The target is an Arm DNA-binding domain-containing protein from Pseudomonadota.

Target sequence: MLTDLQVRKLGPAEKPYKASDSAGLYLQVTPSGSKLWRMKYRFGGKEKLLSFGAYPEVSLSDARRVRDDTTQAETHPNRETRYIYGRRARG

Starting minibinder sequence: SAEEEARGPLSPAGLMARLARMLGDLIERYRGHPRAVRRLERALREVMRLIRRYRRVEAEEDPDQALLERLQIRVFRIYFEGRKVADEARRQ

Computed backbone of the complex, before any changes:
């Protein structure tokens, strides 16, 4: 959804706004120009909010990785060890 | 609540503990890379320290929400740096 270029070029507006990526990840842009990575998720039937830190210290790829590791580790594990899949896929 | 904590990884503290567990998994996977292991072990120790502090602050009568958020951010950043260490070791 978001691109690195879009994230870099997002500028402040009169009110805070969100730029959504996917799977609950978004970048909140404040009127002061801060760009804050946040993620919505459900816990015990309640919506919870995680704060990952600010762009550019946390890049788009960083934020996506943390999102994947926090959400997919329970239901769809992040396969940073996809070298196993790569070996099997060739075979 | 205790029930939510017993289910573990879905609370904010539980999710951070899962990231700590993943750092432990990386330490095991990259045992042949001593420099990577040393860096990952340092990251894991710091993350565990931050999670313990997070849980203590969260349990207070009126938790400091700004502090909780700062602790989350530090844990996620350390985790990301640990992922980079593992990625670099994988390429070697």
């Amino acid at each position: 959804m978001l691109t690195d270029l879009q994230v870099r070029k997002l500028g402040p507006a009169e009110k805070p706004y969100k730029a959504s990526d996917s799977a609950g990840l978004y970048l909140q842009v404040t009127p002061s120009g801060s760009k804050l990575w946040r993620m919505k998720y459900r816990f015990g039937g309640k919506e919870k909010l995680l704060s990952f830190g600010a762009y550019p210290e946390v890049s788009l790829s960083d934020a996506r990785r943390v999102r994947d590791d926090t959400t997919q580790a329970e239901t769809h594990p992040n396969r940073e060890t996809r070298y196993i899949y790569g070996r099997r896929a060739r075979g | 609540s205790a029930e939510e904590e017993a289910r573990g990884p879905l609370s904010p503290a539980g999710l951070m503990a899962r990231l700590a567990r993943m750092l432990g998994d990386l330490i095991e996977r990259y045992r042949g890379h001593p420099r990577a292991v040393r860096r990952l072990e340092r990251a894991l120790r710091e993350v565990m320290r931050l999670i313990r502090r997070y849980r203590r602050v969260e349990a207070e009568e009126d938790p400091d929400q700004a502090l909780l958020e700062r602790l989350q951010i530090r844990v996620f950043r350390i985790y990301f740096e640990g992922r980079k260490v593992a990625d670099e070791a994988r390429r070697q």

None of these binders has been made or tested; all structures and binding effects are predictions.

The starting binder is the first reference, the design to beat. One variant changes its Arg7 to Gly, Arg18 to Glu, Phe80 to Ile and Arg83 to Glu. Arg7 has no steady contact, while the others touch target Ala73, Asp62 and Arg65, respectively. Does predicted binding drop? Yes, it drops. The binder can no longer be placed reliably, so there are no new contacts to read. Losing three arginines and adding two glutamates may suit this partly acidic surface poorly, but no single change can be blamed.

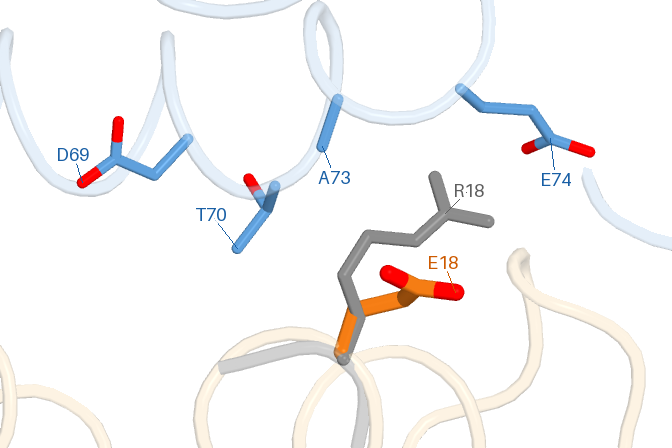
Binder Arg18 to Glu, overlaid on the reference pose near target Asp69, Thr70, Ala73 and Glu74, with the old side chain gray, the new one orange and target residues blue. Here and below, any dashes link polar atoms that lie close in one sampled model; the text goes by what most predictions agree on, which may be fewer bonds.

Binder Arg29, in the second helix, makes no lasting contact with the target. What is the expected affinity change for Arg29 to Ser? None to speak of, so the reference stays. Serine finds no partner either. The pose shifts, with binder Phe80 reaching target Val58, while binder Tyr79 loses its packing against target Asp69 and binder Asp87 its salt bridge to target Arg65.

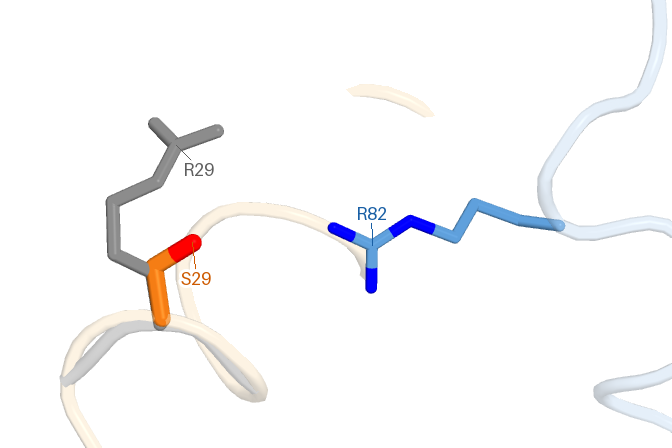
Binder Arg29 to Ser, shown with target Arg82.

Consider Pro9 to Tyr, Leu10 to Trp, Ser11 to Trp and Met22 to Glu. In the binder's loop, Pro9 has no steady partner, Leu10 makes a backbone hydrogen bond to target Tyr41 and touches target Phe43 and Glu74, and Ser11 also meets Phe43. Binder Met22 rests on target Asp69. What would you expect from this variant? Expect weaker binding, most likely. No dependable pose emerges. Three large rings may crowd the loop, and Glu22 could repel target Asp69.

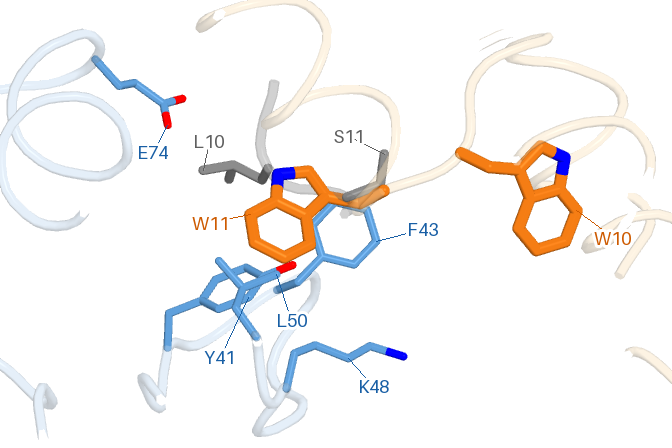
Binder Leu10 to Trp and Ser11 to Trp, overlaid near target Tyr41, Phe43, Lys48, Leu50 and Glu74.

Binder Arg7 lies in the first helix and does not engage the target. Is the Arg7 to Gln variant a stronger predicted binder than the reference? No, it is equivalent and is not kept. Although the pose shifts, glutamine makes no steady contact, which probably explains why it matters so little.

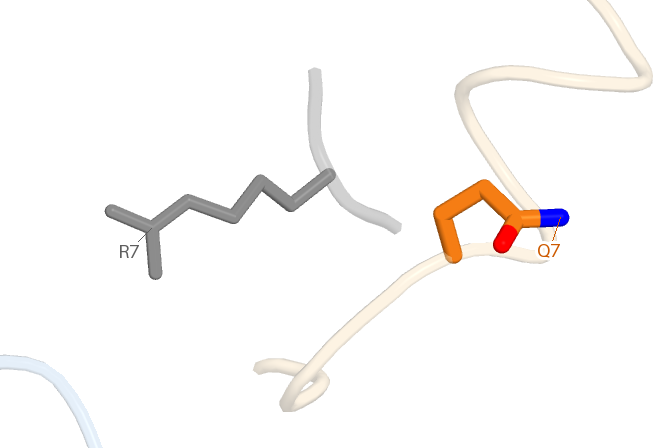
Binder Arg7 to Gln, with no target residue near enough to draw.

Binder Phe76, in the fourth helix, lies against target Leu50, Ser51, Phe52 and Val66. Is the Phe76 to Gln variant predicted to bind more strongly? No, it appears to bind more weakly, and its placement becomes uncertain. A polar amide is probably a poor substitute for a ring covering this largely hydrophobic patch, since burying it costs hydrogen bonds to water.

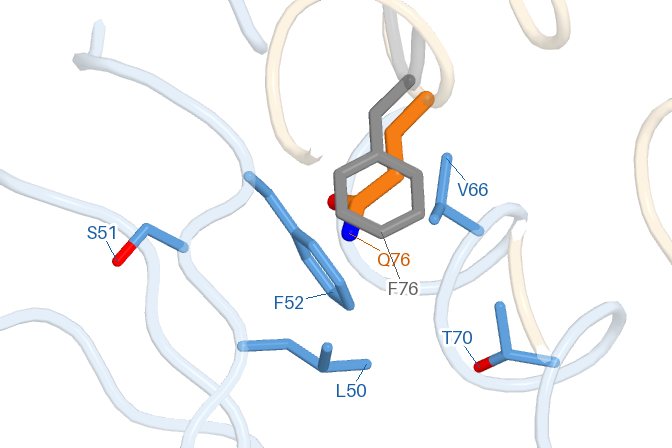
Binder Phe76 to Gln, overlaid near target Leu50, Ser51, Phe52, Val66 and Thr70.

Judge the variant with Glu4 to Ile, Ser11 to Met, Arg18 to Met and Asp87 to Tyr. Binder Glu4 has no regular partner, Ser11 touches target Phe43, Arg18 touches target Ala73, and Asp87 forms a salt bridge with target Arg65. Does predicted binding drop? Yes, it drops, leaving no trustworthy pose. Tyrosine cannot keep the salt bridge, which is one plausible cause among four simultaneous changes.

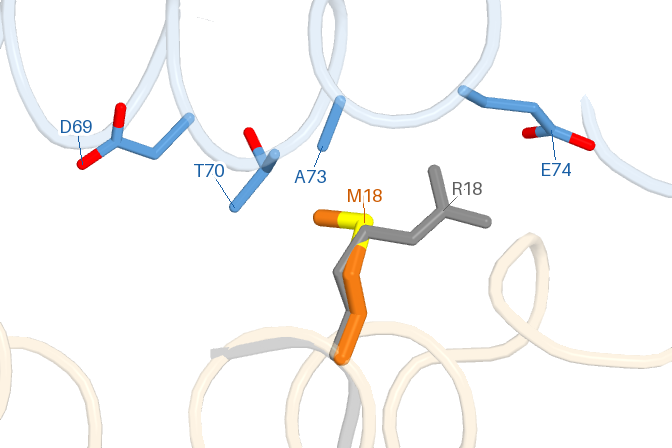
Binder Arg18 to Met, overlaid near target Asp69, Thr70, Ala73 and Glu74.

Another variant combines Pro12 to Val, Phe76 to Val, Phe80 to Gly and Arg83 to Glu. Binder Pro12 grazes target Tyr41 and Leu50, Phe76 covers the hydrophobic patch, and Phe80 and Arg83 meet target Asp62 and Arg65, respectively. What is the expected affinity change? A decrease. The binding arrangement is too uncertain to describe, but shrinking two rings one helical turn apart probably strips away much of the fourth helix's packing surface.

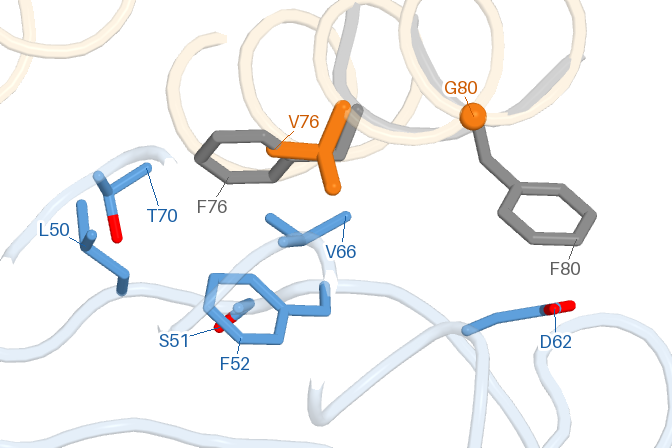
Binder Phe76 to Val and Phe80 to Gly, overlaid near target Leu50, Ser51, Phe52, Asp62, Val66 and Thr70.

Binder Phe80 touches only Asp62 on the target. What would you expect from Phe80 to Leu alone? Expect much stronger binding, probably; this variant becomes the reference. In a shifted pose, leucine sits against target Asp62, Arg65 and Val66. Its smaller, flexible side chain seems to fit this target helix better than a flat ring, reaching a hydrophobic neighbor. The earlier isoleucine and glycine came with other changes, so they offer no clean comparison.

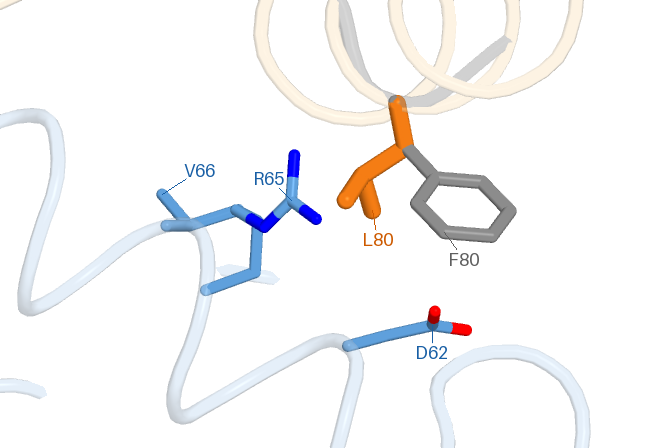
Binder Phe80 to Leu beside target Asp62, Arg65 and Val66.

Binder Leu15, in the second helix, contacts target Tyr41 and Thr70. Is the Leu15 to Ile variant a stronger predicted binder than the reference? Yes, stronger, and it takes over as the reference, carrying Leu80 along. The pose adjusts, and isoleucine keeps both contacts while adding target Leu50. The two side chains are the same size, so the gain probably comes from shape.

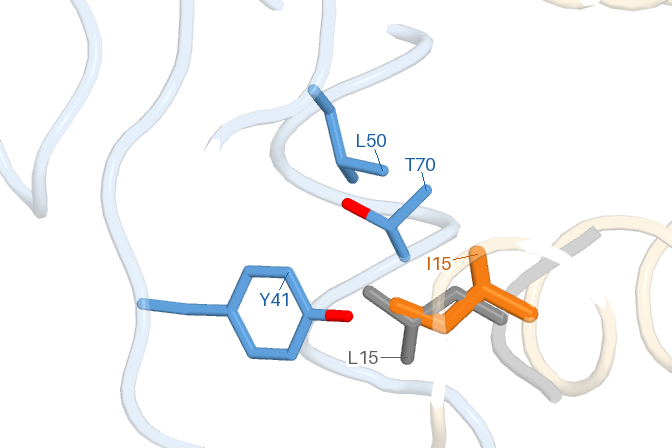
Binder Leu15 to Ile among target Tyr41, Leu50 and Thr70.

Now take Leu19 to Val, Ile27 to Val, Glu28 to Lys and Gln72 to Phe. Binder Leu19 leans on target Asp69 and Thr70, Gln72 hydrogen-bonds to the backbone of target Ser51, and the other two lack steady contacts. Is this variant predicted to bind more strongly? No, it appears to bind far more weakly. In a different pose, Phe72 meets target Tyr41 and Leu50, while Val19 only brushes its former partners. The new ring probably cannot make up for a lost hydrogen bond and looser packing.

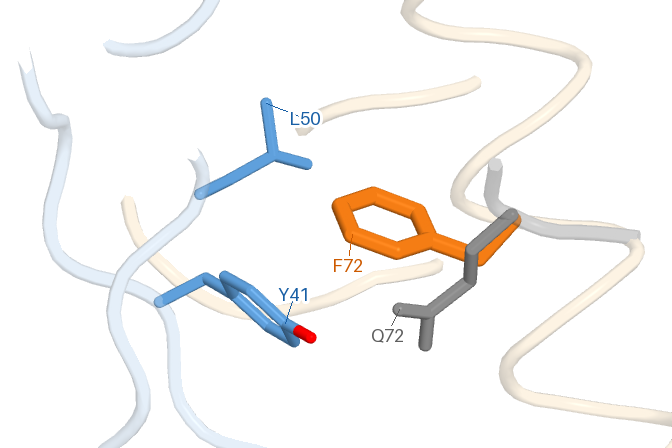
Binder Gln72 to Phe beside target Tyr41 and Leu50.

Judge the combination of Glu3 to Val, Pro12 to Met, Arg18 to His and Glu69 to Ala. Binder Glu3 has no steady partner, Pro12 touches target Leu50, and Arg18 touches target Ala73. Binder Glu69 forms a salt bridge with target Arg38 and a hydrogen bond with target Ser51. Does predicted binding drop? Yes, sharply. Met12 reaches target Tyr41 and Leu50, and His18 keeps Ala73, but Ala69 holds nothing. Among other shifts, binder Leu10 loses its backbone hydrogen bond to target Tyr41. These missing polar links are a likely cause, though no change is isolated.

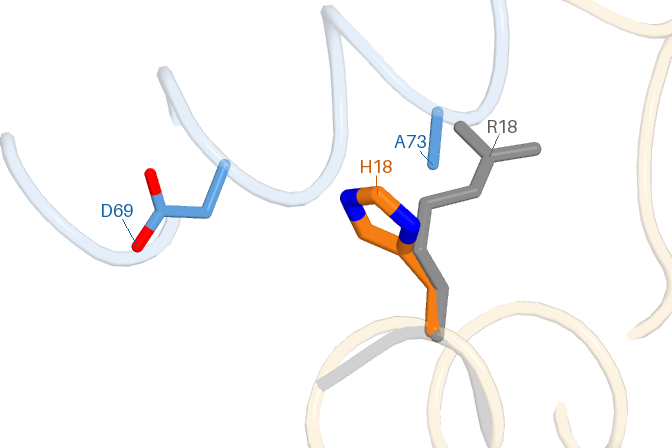
Binder Arg18 to His near target Asp69 and Ala73.

Binder Arg83 sits close to another positive charge, target Arg65. What is the expected affinity change for Arg83 to Lys? Hardly any, and the reference keeps arginine. Lysine lies against Arg65 and forms a salt bridge with target Asp69. That bridge brings no evident gain, perhaps because a positive charge still sits beside Arg65.

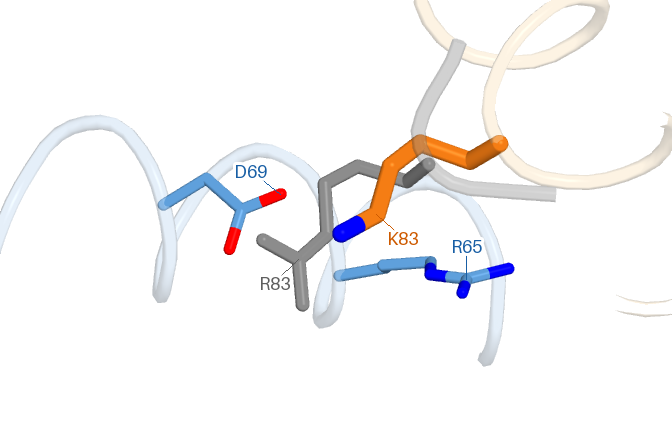
Binder Arg83 to Lys with target Arg65 and Asp69.

Binder Arg7 still has no steady partner. What would you expect from Arg7 to Ala? Expect roughly unchanged binding, so the reference stands. The pose moves, but alanine does not engage the target. Together with the glutamine variant, this suggests that the side chain here contributes little.

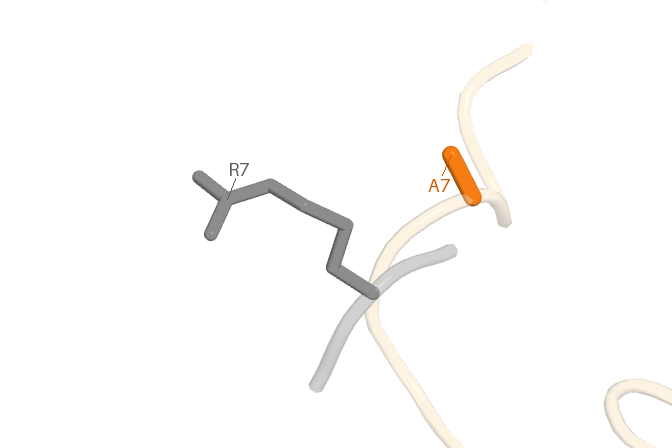
Binder Arg7 to Ala, with no target residue close enough to show.

Consider Ile15 to Val, Ile27 to Val, Met48 to Leu and Gln72 to Asn. Binder Ile15 touches target Tyr41, Leu50 and Thr70, Gln72 bonds to the backbone of target Ser51, and Ile27 and Met48 have no lasting contacts. Is this a stronger predicted binder than the reference? No, it is far weaker. Val15 loses Tyr41, while Asn72 keeps the hydrogen bond and rests against Ser51. Shorter side chains may fit less well, but the contacts do not fully explain so large a loss.

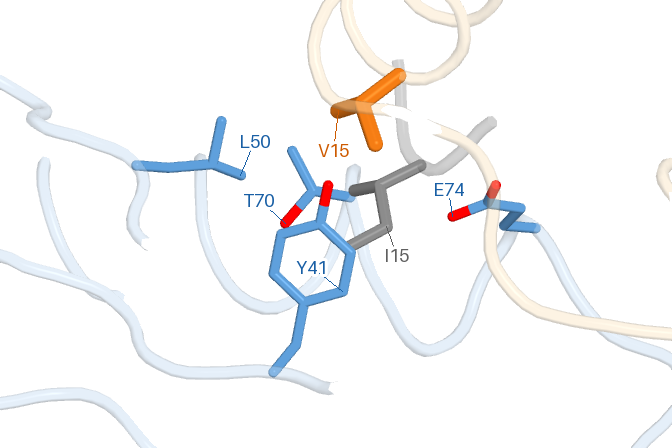
Binder Ile15 to Val near target Tyr41, Leu50, Thr70 and Glu74.

Take Gly8 to Ala, Leu10 to Gly, Ile15 to Leu and Gly24 to Glu. Neither binder glycine has a steady contact, Leu10 hydrogen-bonds through its backbone to target Tyr41, and Ile15 touches target Tyr41, Leu50 and Thr70. Is this variant predicted to bind more strongly? Yes, it appears to, and it becomes the reference.

Ala8 now meets target Phe43, Glu24 meets target Thr81, and Gly10 keeps the backbone bond, which needs no side chain. In the shifted pose, binder Arg18 hydrogen-bonds to the backbones of target Asp69 and Gln72, and binder Arg21 forms a salt bridge with target Glu74. Leu15 gives up target Leu50. Since isoleucine did better when compared alone, the wider interface may be outweighing a cost at position 15.

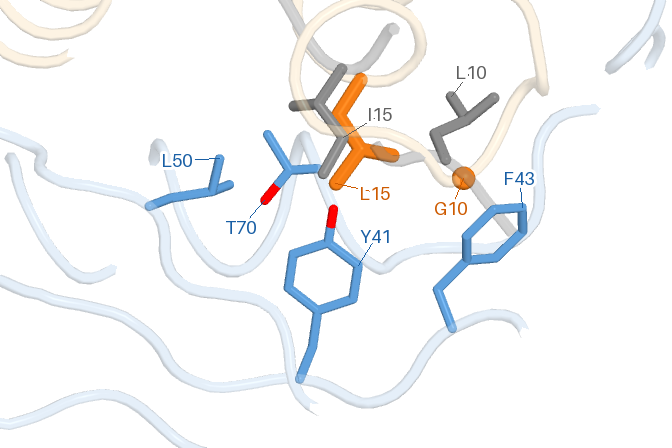
Binder Ile15 to Leu and Leu10 to Gly with target Tyr41, Phe43, Leu50 and Thr70.

Binder Leu15 again rests against target Tyr41 and Thr70. Judge Leu15 to Phe: does predicted binding drop? Yes, it drops, so leucine stays. The ring adds target Met39 and Leu50. However, binder Arg18 trades its hydrogen bond to the backbone of target Asp69 for one to Thr70 and loses its packing against target Gln72 and Glu74. The extra bulk may disturb neighboring interactions by more than its own contacts are worth.

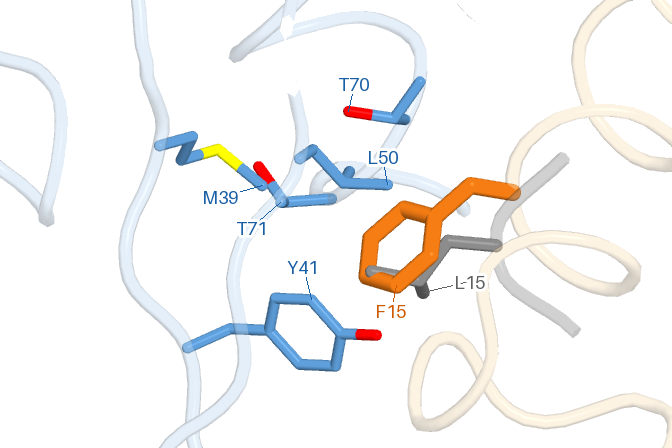
Binder Leu15 to Phe among target Met39, Tyr41, Leu50, Thr70 and Thr71.

The best design overall differs from the start by Gly8 to Ala, Leu10 to Gly, Gly24 to Glu and Phe80 to Leu. It has a confidently modelled interface and is predicted to bind far more strongly than the start.

Its sequence: SAEEEARAPGSPAGLMARLARMLEDLIERYRGHPRAVRRLERALREVMRLIRRYRRVEAEEDPDQALLERLQIRVFRIYLEGRKVADEARRQ

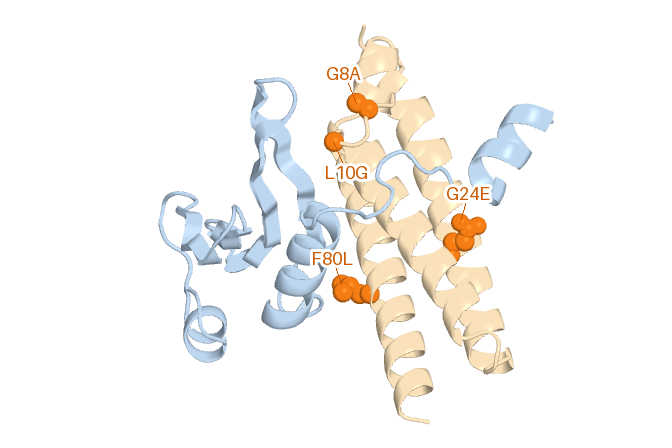
The whole final complex, with the target pale blue, the binder pale orange and side chains that differ from the start as orange spheres.

Against this target, the predictions favor closely fitted hydrophobic side chains at the center: binder Phe76 over target Leu50, Phe52 and Val66, and leucine rather than phenylalanine at position 80. Binder position 15 suits a medium aliphatic side chain against target Tyr41 and Thr70, with isoleucine ahead of leucine in the direct comparison. Binder Leu19 packs alongside.

Around that center, the favored design keeps polar links from binder Glu69 to target Arg38 and Ser51, binder Gln72 to the backbone of target Ser51, and binder Asp87 to target Arg65. Small residues at binder positions 8 and 10 fit beside target Phe43 and Tyr41, while binder Arg18, Arg21 and Glu24 extend the interface along the target from Asp69 to Thr81. Binder positions 7 and 29 seem to matter little.

The predictions argue against polar glutamine at binder position 76 and bulky phenylalanine at 15. Less certainly, because those changes came in groups, they also disfavor crowding the loop with large rings, shrinking the central side chains, removing the polar links or placing glutamate next to the target's acidic residues.